User: Here are the two starting sequences, and then a first question.
Target, an IS110 family transposase from Alphaproteobacteria: MFYAALDVSLRSVAVCIIDSDGKVRFERSVPSDVPDLVACLNEFGEPIHQVGLEAGTLTQHLTYGLREAGFDVVCMEARQVAAALSANLH
Binder, a nanobody: EVQLVESGGGLVQTGDSLRLSCAASGSTSSISVMAWFRQAPGKQRELVARVLKSGSANYADFAKVRFTISRDTAKQTVYLQMSSLRPEDTAVYYCAVYAGRDQYWGQGTQVTVSS
Which target residue gives this site its character?

Model: D36, an acid exposed on a helix. The binder's R101, in CDR3, forms a salt bridge with it. Beside D36 the helix turns nonpolar, and the binder's Y98 lies against V38 there. N42, further along, meets V33 and R50. Next comes a loop, G45-E46-P47, covered by L52 from CDR2, with S54 and S56 close by. A second loop, G70-F71, sits near R50. Numbers simply count along each chain, so they aren't standard antibody numbering. The structures and binding effects discussed here are all computed: plausible, but not measured.

User: Let's start in CDR3, then. Hey, Y98R: good idea or bad idea for binding?

Model: Bad idea; predicted binding drops by a large margin. In the template, Y98 rests its aromatic ring against V38. The model finds no settled position for the R98 variant, so there are no new contacts to read. A likely reason is that a charged side chain is a poor partner for nonpolar V38. The template stays as it was.

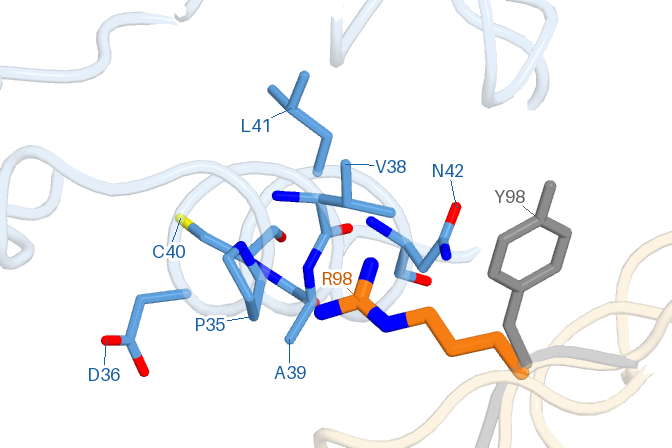
Y98R laid onto the earlier design's pose, with the old side chain in gray, the new one in orange and target residues including V38, A39 and N42 in blue. The close-ups each come from a single predicted structure, whose polar contacts are dashed; the text counts only contacts that most of the models share.

User: Now CDR2. Does S54L reduce the binder's affinity for the target?

Model: No, predicted affinity seems steady. S54 hydrogen-bonds to the backbone of G45, and L54 can't, since its side chain is purely hydrocarbon. L54 finds no lasting contact of its own. Nearby, S56 picks up a hydrogen bond to E46 while R50 loses its hydrogen bond to N42. Perhaps these changes roughly cancel; at the least, the S54 bond looks dispensable. With no clear gain, the template keeps S54.

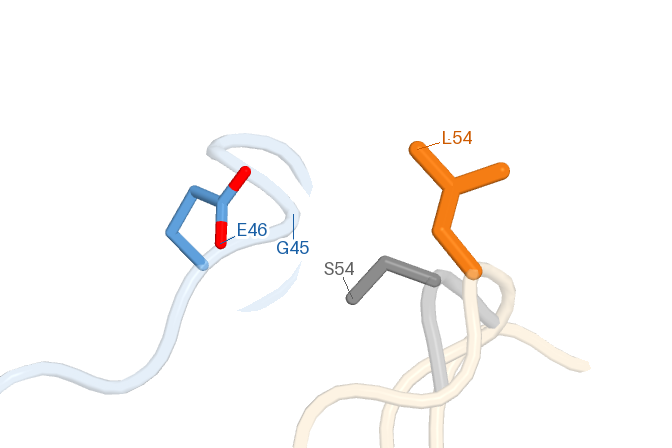
S54L beside target residues G45 and E46.

User: Back to 98, with the side chain removed altogether. Is Y98G expected to be affinity-enhancing or affinity-reducing?

Model: Expected to be reducing, and strongly. G98 has no side chain to lay against V38, and once again the model doesn't settle on a position for the variant. Y98R introduces a charge and Y98G leaves a gap, yet both are predicted to cost a lot. What they share is the loss of the aromatic ring, which is probably what matters. Y98 remains in the template.

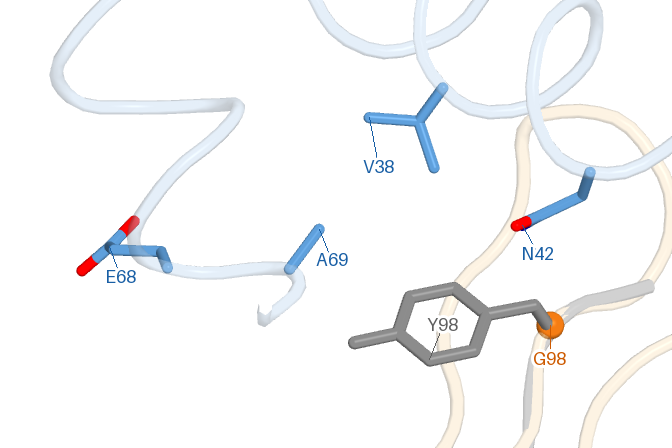
Y98G laid onto the earlier design's pose, near target residues V38, N42, E68 and A69.

User: Hey, N58D, at the far end of CDR2: good idea or bad idea for binding?

Model: Good idea, predicted affinity rises, and by a large margin. N58 only grazes P47 and I48, whereas D58 settles against P47. The neighbours change too: R50 trades its hydrogen bond to N42 for one to the backbone of G70, S56 gains one to E46, and the backbones of S54 and G45 now bond to each other. The contact with P47 looks too modest to explain so large a gain, so the rearranged neighbours may contribute. D58 is carried forward in the template.

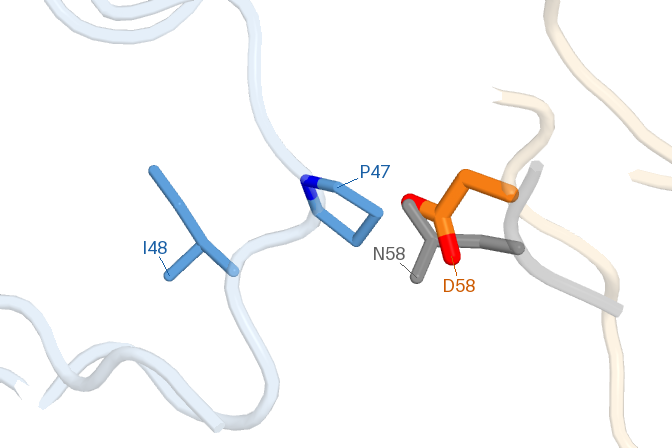
N58D beside target residues P47 and I48.

User: With D58 in place, does L52F reduce the binder's affinity for the target?

Model: No, affinity seems to increase, according to the prediction. L52 and F52 touch the same three residues, G45, E46 and P47. S54 gives up both its hydrogen bonds to the G45 backbone, yet the variant still comes out ahead. The likely reason is that a flat aromatic ring offers a broader surface to P47 and the loop around it than leucine does. The template now has F52 and D58.

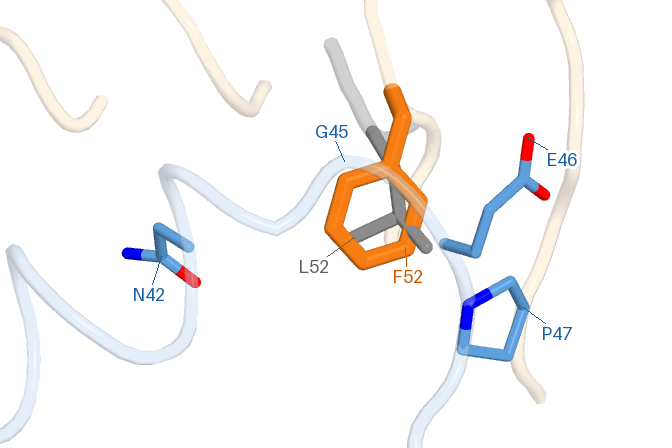
L52F against target residues N42, G45, E46 and P47.

User: Suppose that ring is swapped for something polar. Is F52Q expected to be affinity-enhancing or affinity-reducing?

Model: Expected to be reducing. F52 covers G45, E46 and P47; Q52 still reaches G45 and E46 but lets go of P47. Proline is a largely nonpolar surface, so a polar amide is probably a weaker match for it than an aromatic ring. F52 stays in the template.

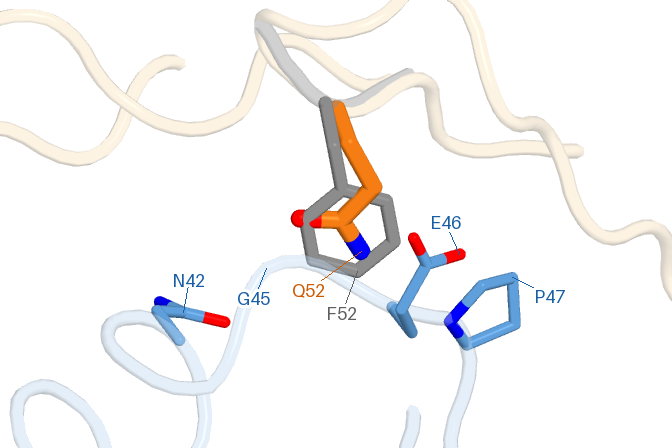
F52Q against target residues N42, G45, E46 and P47.

User: Then what about staying greasy but dropping the ring? Hey, F52I: good idea or bad idea for binding?

Model: Bad idea; predicted binding drops, and further than with F52Q. The contacts don't explain it. I52 still touches G45, E46 and P47, and S54 even regains a hydrogen bond to the G45 backbone. One inference is that being nonpolar isn't enough here, and that the shape of the aromatic ring matters. The template keeps F52.

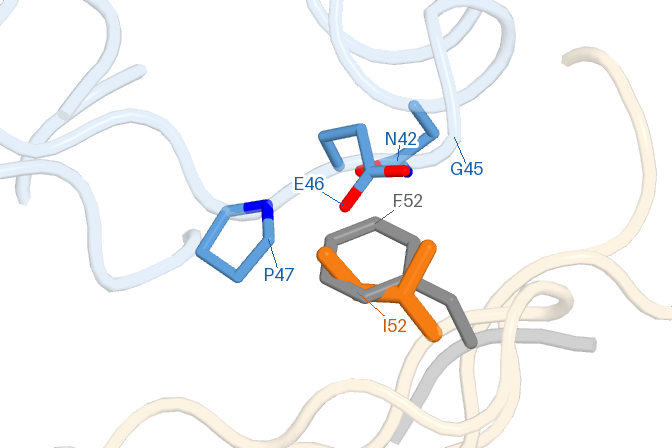
F52I against target residues N42, G45, E46 and P47.

User: Over to the salt bridge in CDR3. Does R101K reduce the binder's affinity for the target?

Model: Yes, affinity seems to decrease in the prediction. The positive charge survives, and K101 still forms a salt bridge with D36. What goes missing is the contact with P35, which R101 touches in the template. Lysine's slimmer end group probably covers less of this edge of the helix. So keeping the charge doesn't keep everything R101 does, and R101 stays.

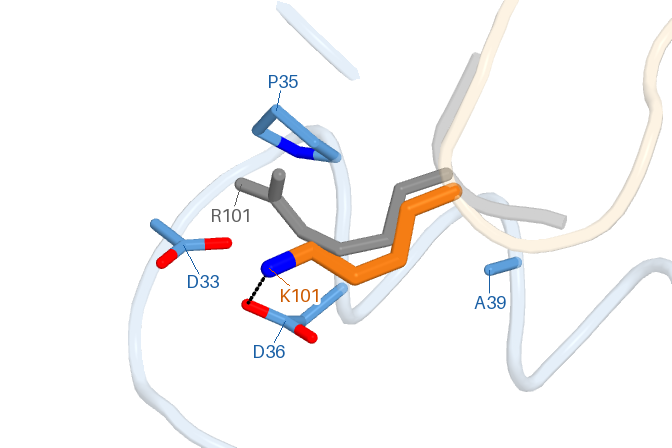
R101K near target residues D33, P35, D36 and A39.

User: Now a pair, one in CDR2 and one in CDR3. Is S54D/Y98F expected to be affinity-enhancing or affinity-reducing?

Model: Expected to be reducing, and strongly. S54 now only skims G45 and E46, while Y98 lies against V38. The model gives no settled position for the variant, so neither new residue has contacts to interpret. D54 would bring a negative charge close to E46, which is also negative, so repulsion is a plausible cause. Still, the two mutations arrive together, and this variant alone can't divide the blame. Neither is carried forward.

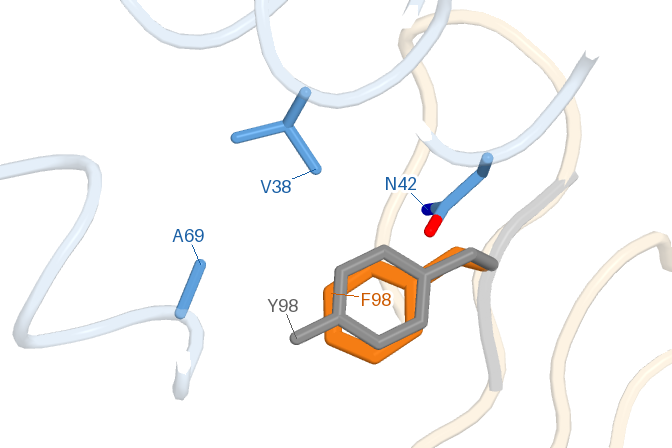
Y98F, from the S54D/Y98F variant, laid onto the earlier design's pose near target residues V38, N42 and A69.

User: Hey, R101Y: good idea or bad idea for binding?

Model: Bad idea; binding drops a long way in the prediction. Y101 does make a hydrogen bond to D36 and touches both D36 and A39, but the salt bridge is gone, and so is the contact with P35. A bulky aromatic ring is probably a poor fit for this acidic edge, even when it can hydrogen-bond. R101 stays in the template.

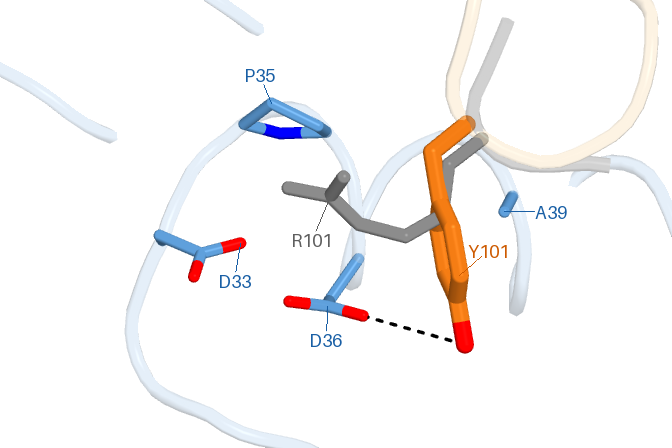
R101Y near target residues D33, P35, D36 and A39.

User: Two in CDR2 this time. Does F52H/D58Y reduce the binder's affinity for the target?

Model: Yes, affinity seems to decrease, with a large predicted loss. On paper the contacts hold up: H52 still covers G45, E46 and P47, and Y58 still touches P47. Y98 gains a hydrogen bond to the backbone of A69, while R50 loses its own bond there. That trade hardly accounts for the size of the drop. Perhaps H52, more polar than phenylalanine, suits P47 less well, but the pair can't show which mutation does the harm. F52 and D58 both stay.

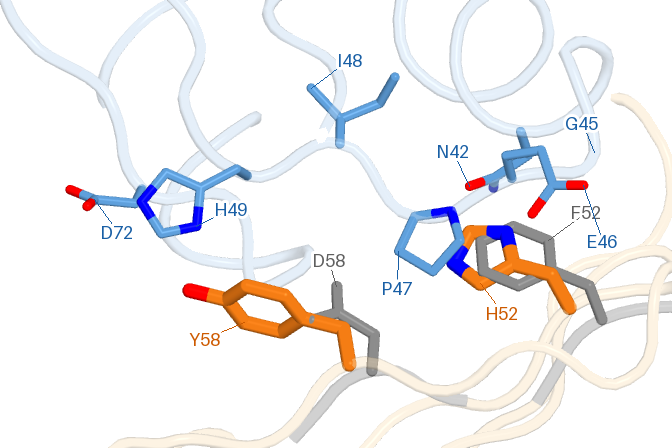
F52H/D58Y among target residues including G45, E46, P47 and I48.

User: Is R50D/F52P expected to be affinity-enhancing or affinity-reducing?

Model: Expected to be reducing, again strongly. In the template, R50 hydrogen-bonds to the backbone of A69 and G70 and lies against F71, and F52 covers the G45-E46-P47 loop. The model can't place the variant with any certainty, so its contacts are unknown. D50 is shorter and reverses the charge, and P52 has no aromatic ring, so either could plausibly undo its part of the surface. Which one matters more stays open. The template keeps R50 and F52.

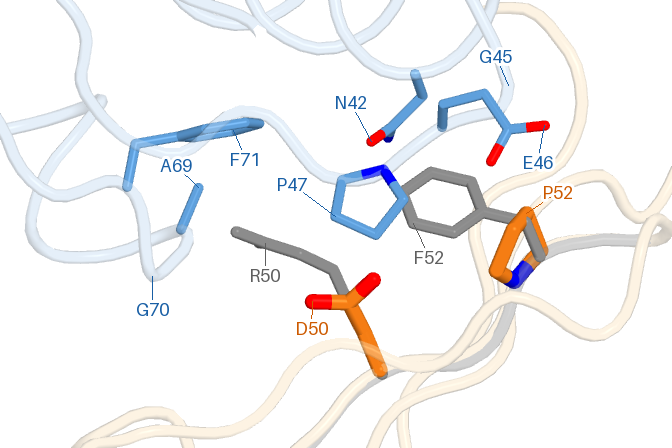
R50D/F52P laid onto the earlier design's pose, near target residues including E46, P47, G70 and F71.

User: Y98F once more, now with a different partner. Hey, S54R/Y98F: good idea or bad idea for binding?

Model: Good idea, predicted affinity rises. F98 lies against V38, as Y98 does, and also reaches A69. F37, a framework residue, now touches G70. S56 gives up its contact with P47 and gains a hydrogen bond to the backbone of G45. R54 makes no lasting contact itself.

The earlier S54D/Y98F variant is a useful comparison, because it starts from the same template and differs only at 54. Beside F98, arginine is thus predicted to be far better than aspartate, which fits a site where E46 is close by. How the gain over the template divides between R54 and F98 isn't resolved. Both are carried forward, alongside F52 and D58.

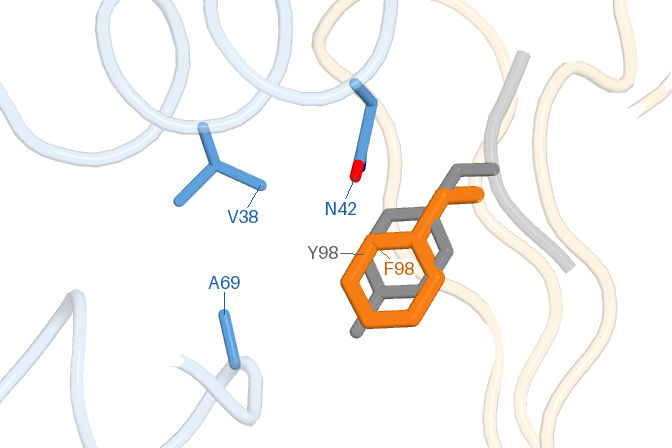
Y98F, from the S54R/Y98F variant, near target residues V38, N42 and A69.

User: On that new template, does R101T reduce the binder's affinity for the target?

Model: No, affinity seems steady in the prediction. That's instructive, because R101 now forms salt bridges with both D33 and D36, and T101 has no charge to form either. What T101 does keep is contact with P35 and D36. Perhaps a compact side chain that still touches both makes up for the lost charge. The salt bridges, then, look helpful but not essential. With no clear gain, R101 remains.

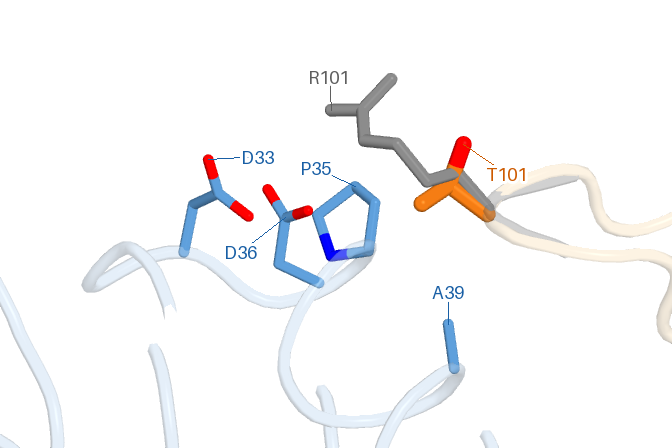
R101T near target residues D33, P35, D36 and A39.

User: Now a CDR1 change joined to a CDR3 one. Is V33Y/R101F expected to be affinity-enhancing or affinity-reducing?

Model: Expected to be reducing, by a large margin. V33 is a small nonpolar residue sitting against N42, and R101 holds the acidic edge. The variant has no reliable modelled position, so the new contacts can't be read. Two bulky rings replace side chains that already fit, and crowding at 33 or a mismatch at 101 could each be involved. The pair doesn't separate them. The template keeps V33 and R101.

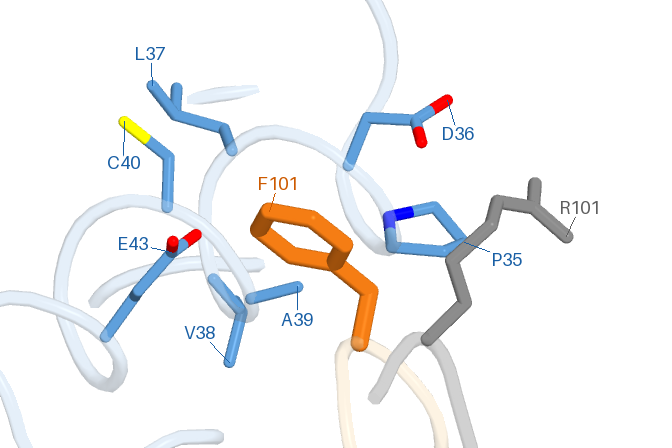
R101F, from the V33Y/R101F variant, laid onto the earlier design's pose near target residues including P35, D36 and A39.

User: Hey, R101G: good idea or bad idea for binding?

Model: Bad idea; predicted binding drops. G101 loses the salt bridges with D33 and D36 and merely brushes P35 and A39. T101 loses the same salt bridges but is predicted to hold steady, so the missing charge is probably not the whole story. Glycine also lacks the side chain that would keep touching P35 and D36. R101 stays.

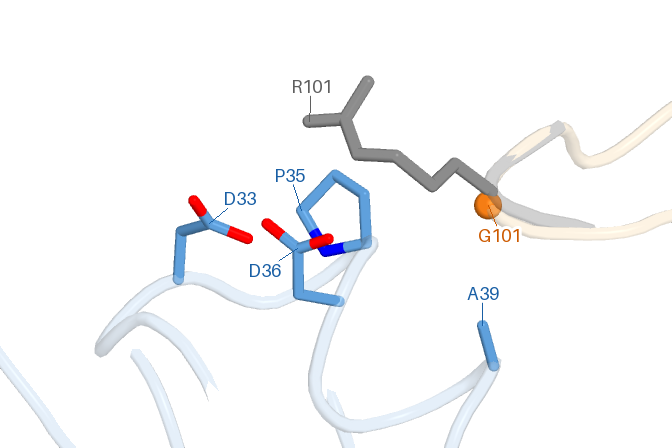
R101G near target residues D33, P35, D36 and A39.

User: Two phenylalanines to tyrosine, then. Does F52Y/F98Y reduce the binder's affinity for the target?

Model: Yes, affinity seems to decrease, and the predicted loss is large. F52 covers G45, E46 and P47, while F98 touches V38 and A69. The variant's position isn't settled in the model, so no contacts explain the result. Each mutation keeps the ring and adds a polar hydroxyl, which may sit poorly against a nonpolar surface. The pair leaves open which position suffers more. Both phenylalanines stay.

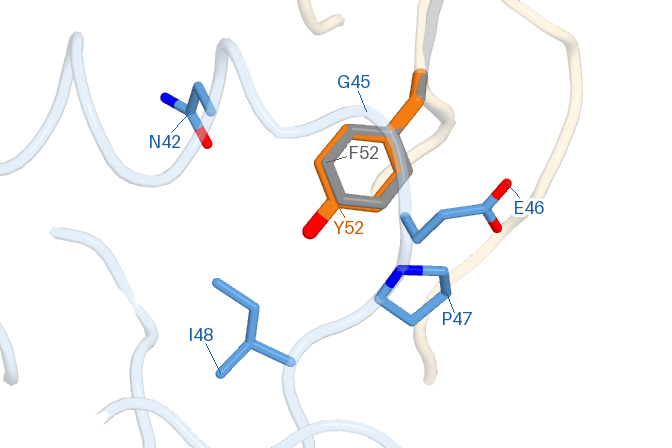
F52Y, from the F52Y/F98Y variant, near target residues N42, G45, E46, P47 and I48.

User: Is G100H, in CDR3, expected to be affinity-enhancing or affinity-reducing?

Model: Expected to be neither. G100 just grazes A39. H100 adds a hydrogen bond to E43, and S32 comes to rest against N42. Those look like gains, yet predicted affinity doesn't move, and the contacts don't say why. An extra hydrogen bond at the rim may simply be worth little, since the side chain gives up its contact with water to make it. The template keeps G100.

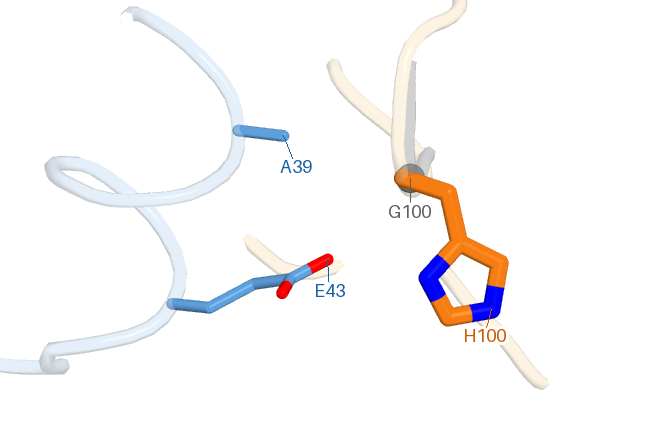
G100H near target residues A39 and E43.

User: Hey, F98Y/R101K: good idea or bad idea for binding?

Model: Bad idea; predicted binding drops. Y98 still touches V38 but loses A69, and F37 loses its contact with G70. K101 keeps P35, D36 and the salt bridge with D36, but not the one with D33. Slightly poorer contact in both places is a reasonable explanation, though the two mutations can't be told apart here. F98 and R101 stay in the template.

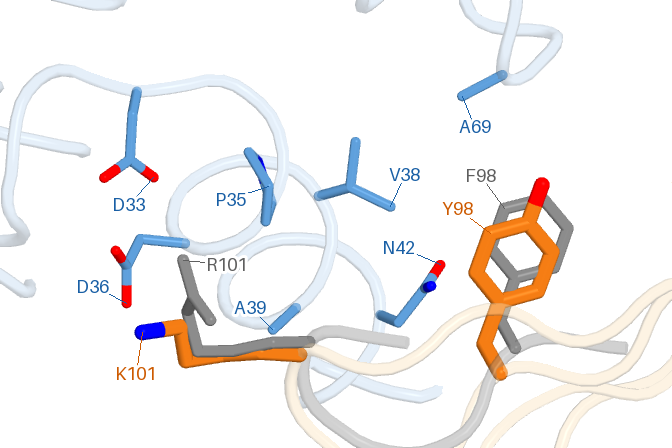
F98Y/R101K near target residues including D33, P35, D36, V38 and A69.

User: So where does the template end up?

Model: With four mutations from the start: L52F, S54R, N58D and Y98F. It is the best of these designs by prediction, and far better than the starting one.
Final binder: EVQLVESGGGLVQTGDSLRLSCAASGSTSSISVMAWFRQAPGKQRELVARVFKRGSADYADFAKVRFTISRDTAKQTVYLQMSSLRPEDTAVYYCAVFAGRDQYWGQGTQVTVSS

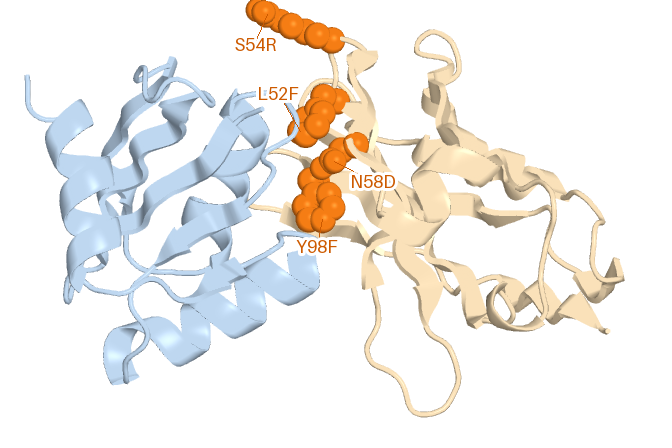
The whole final complex, with the target in pale blue, the binder in pale orange and the side chains that differ from the start as orange spheres.

User: And what does this target want from a binder?

Model: The predictions favor an aromatic, nonpolar residue at each of two positions. At 52, phenylalanine over the G45-E46-P47 loop does best. Leucine is weaker, glutamine weaker than phenylalanine too, and isoleucine much weaker despite similar contacts. Histidine, proline and tyrosine appear only in losing pairs, so the evidence on them is less direct. At 98, against V38 and A69, keep a ring: arginine and glycine are both predicted to cost a lot. Phenylalanine is the final choice over tyrosine, but its own share of the gain is never isolated.

At 101, beside D33, P35 and D36, arginine is a sound choice. Threonine is predicted to match it, so touching P35 and D36 may matter as much as charge. Avoid glycine and tyrosine there, and don't count on lysine as an equal substitute.

At 58, aspartate is strongly favored over asparagine, for reasons the contacts only partly show. At 54, avoid a negative charge near E46; arginine is far better than aspartate when F98 is present, and leucine does no better than serine in the starting design. Keep R50, which reaches the G70 backbone and F71, and small V33 against N42, remembering that each is tested only as part of a pair.

Finally, don't judge a mutation by its contacts alone. F52I keeps its contacts and falls far in the predictions, while G100H gains a hydrogen bond and goes nowhere.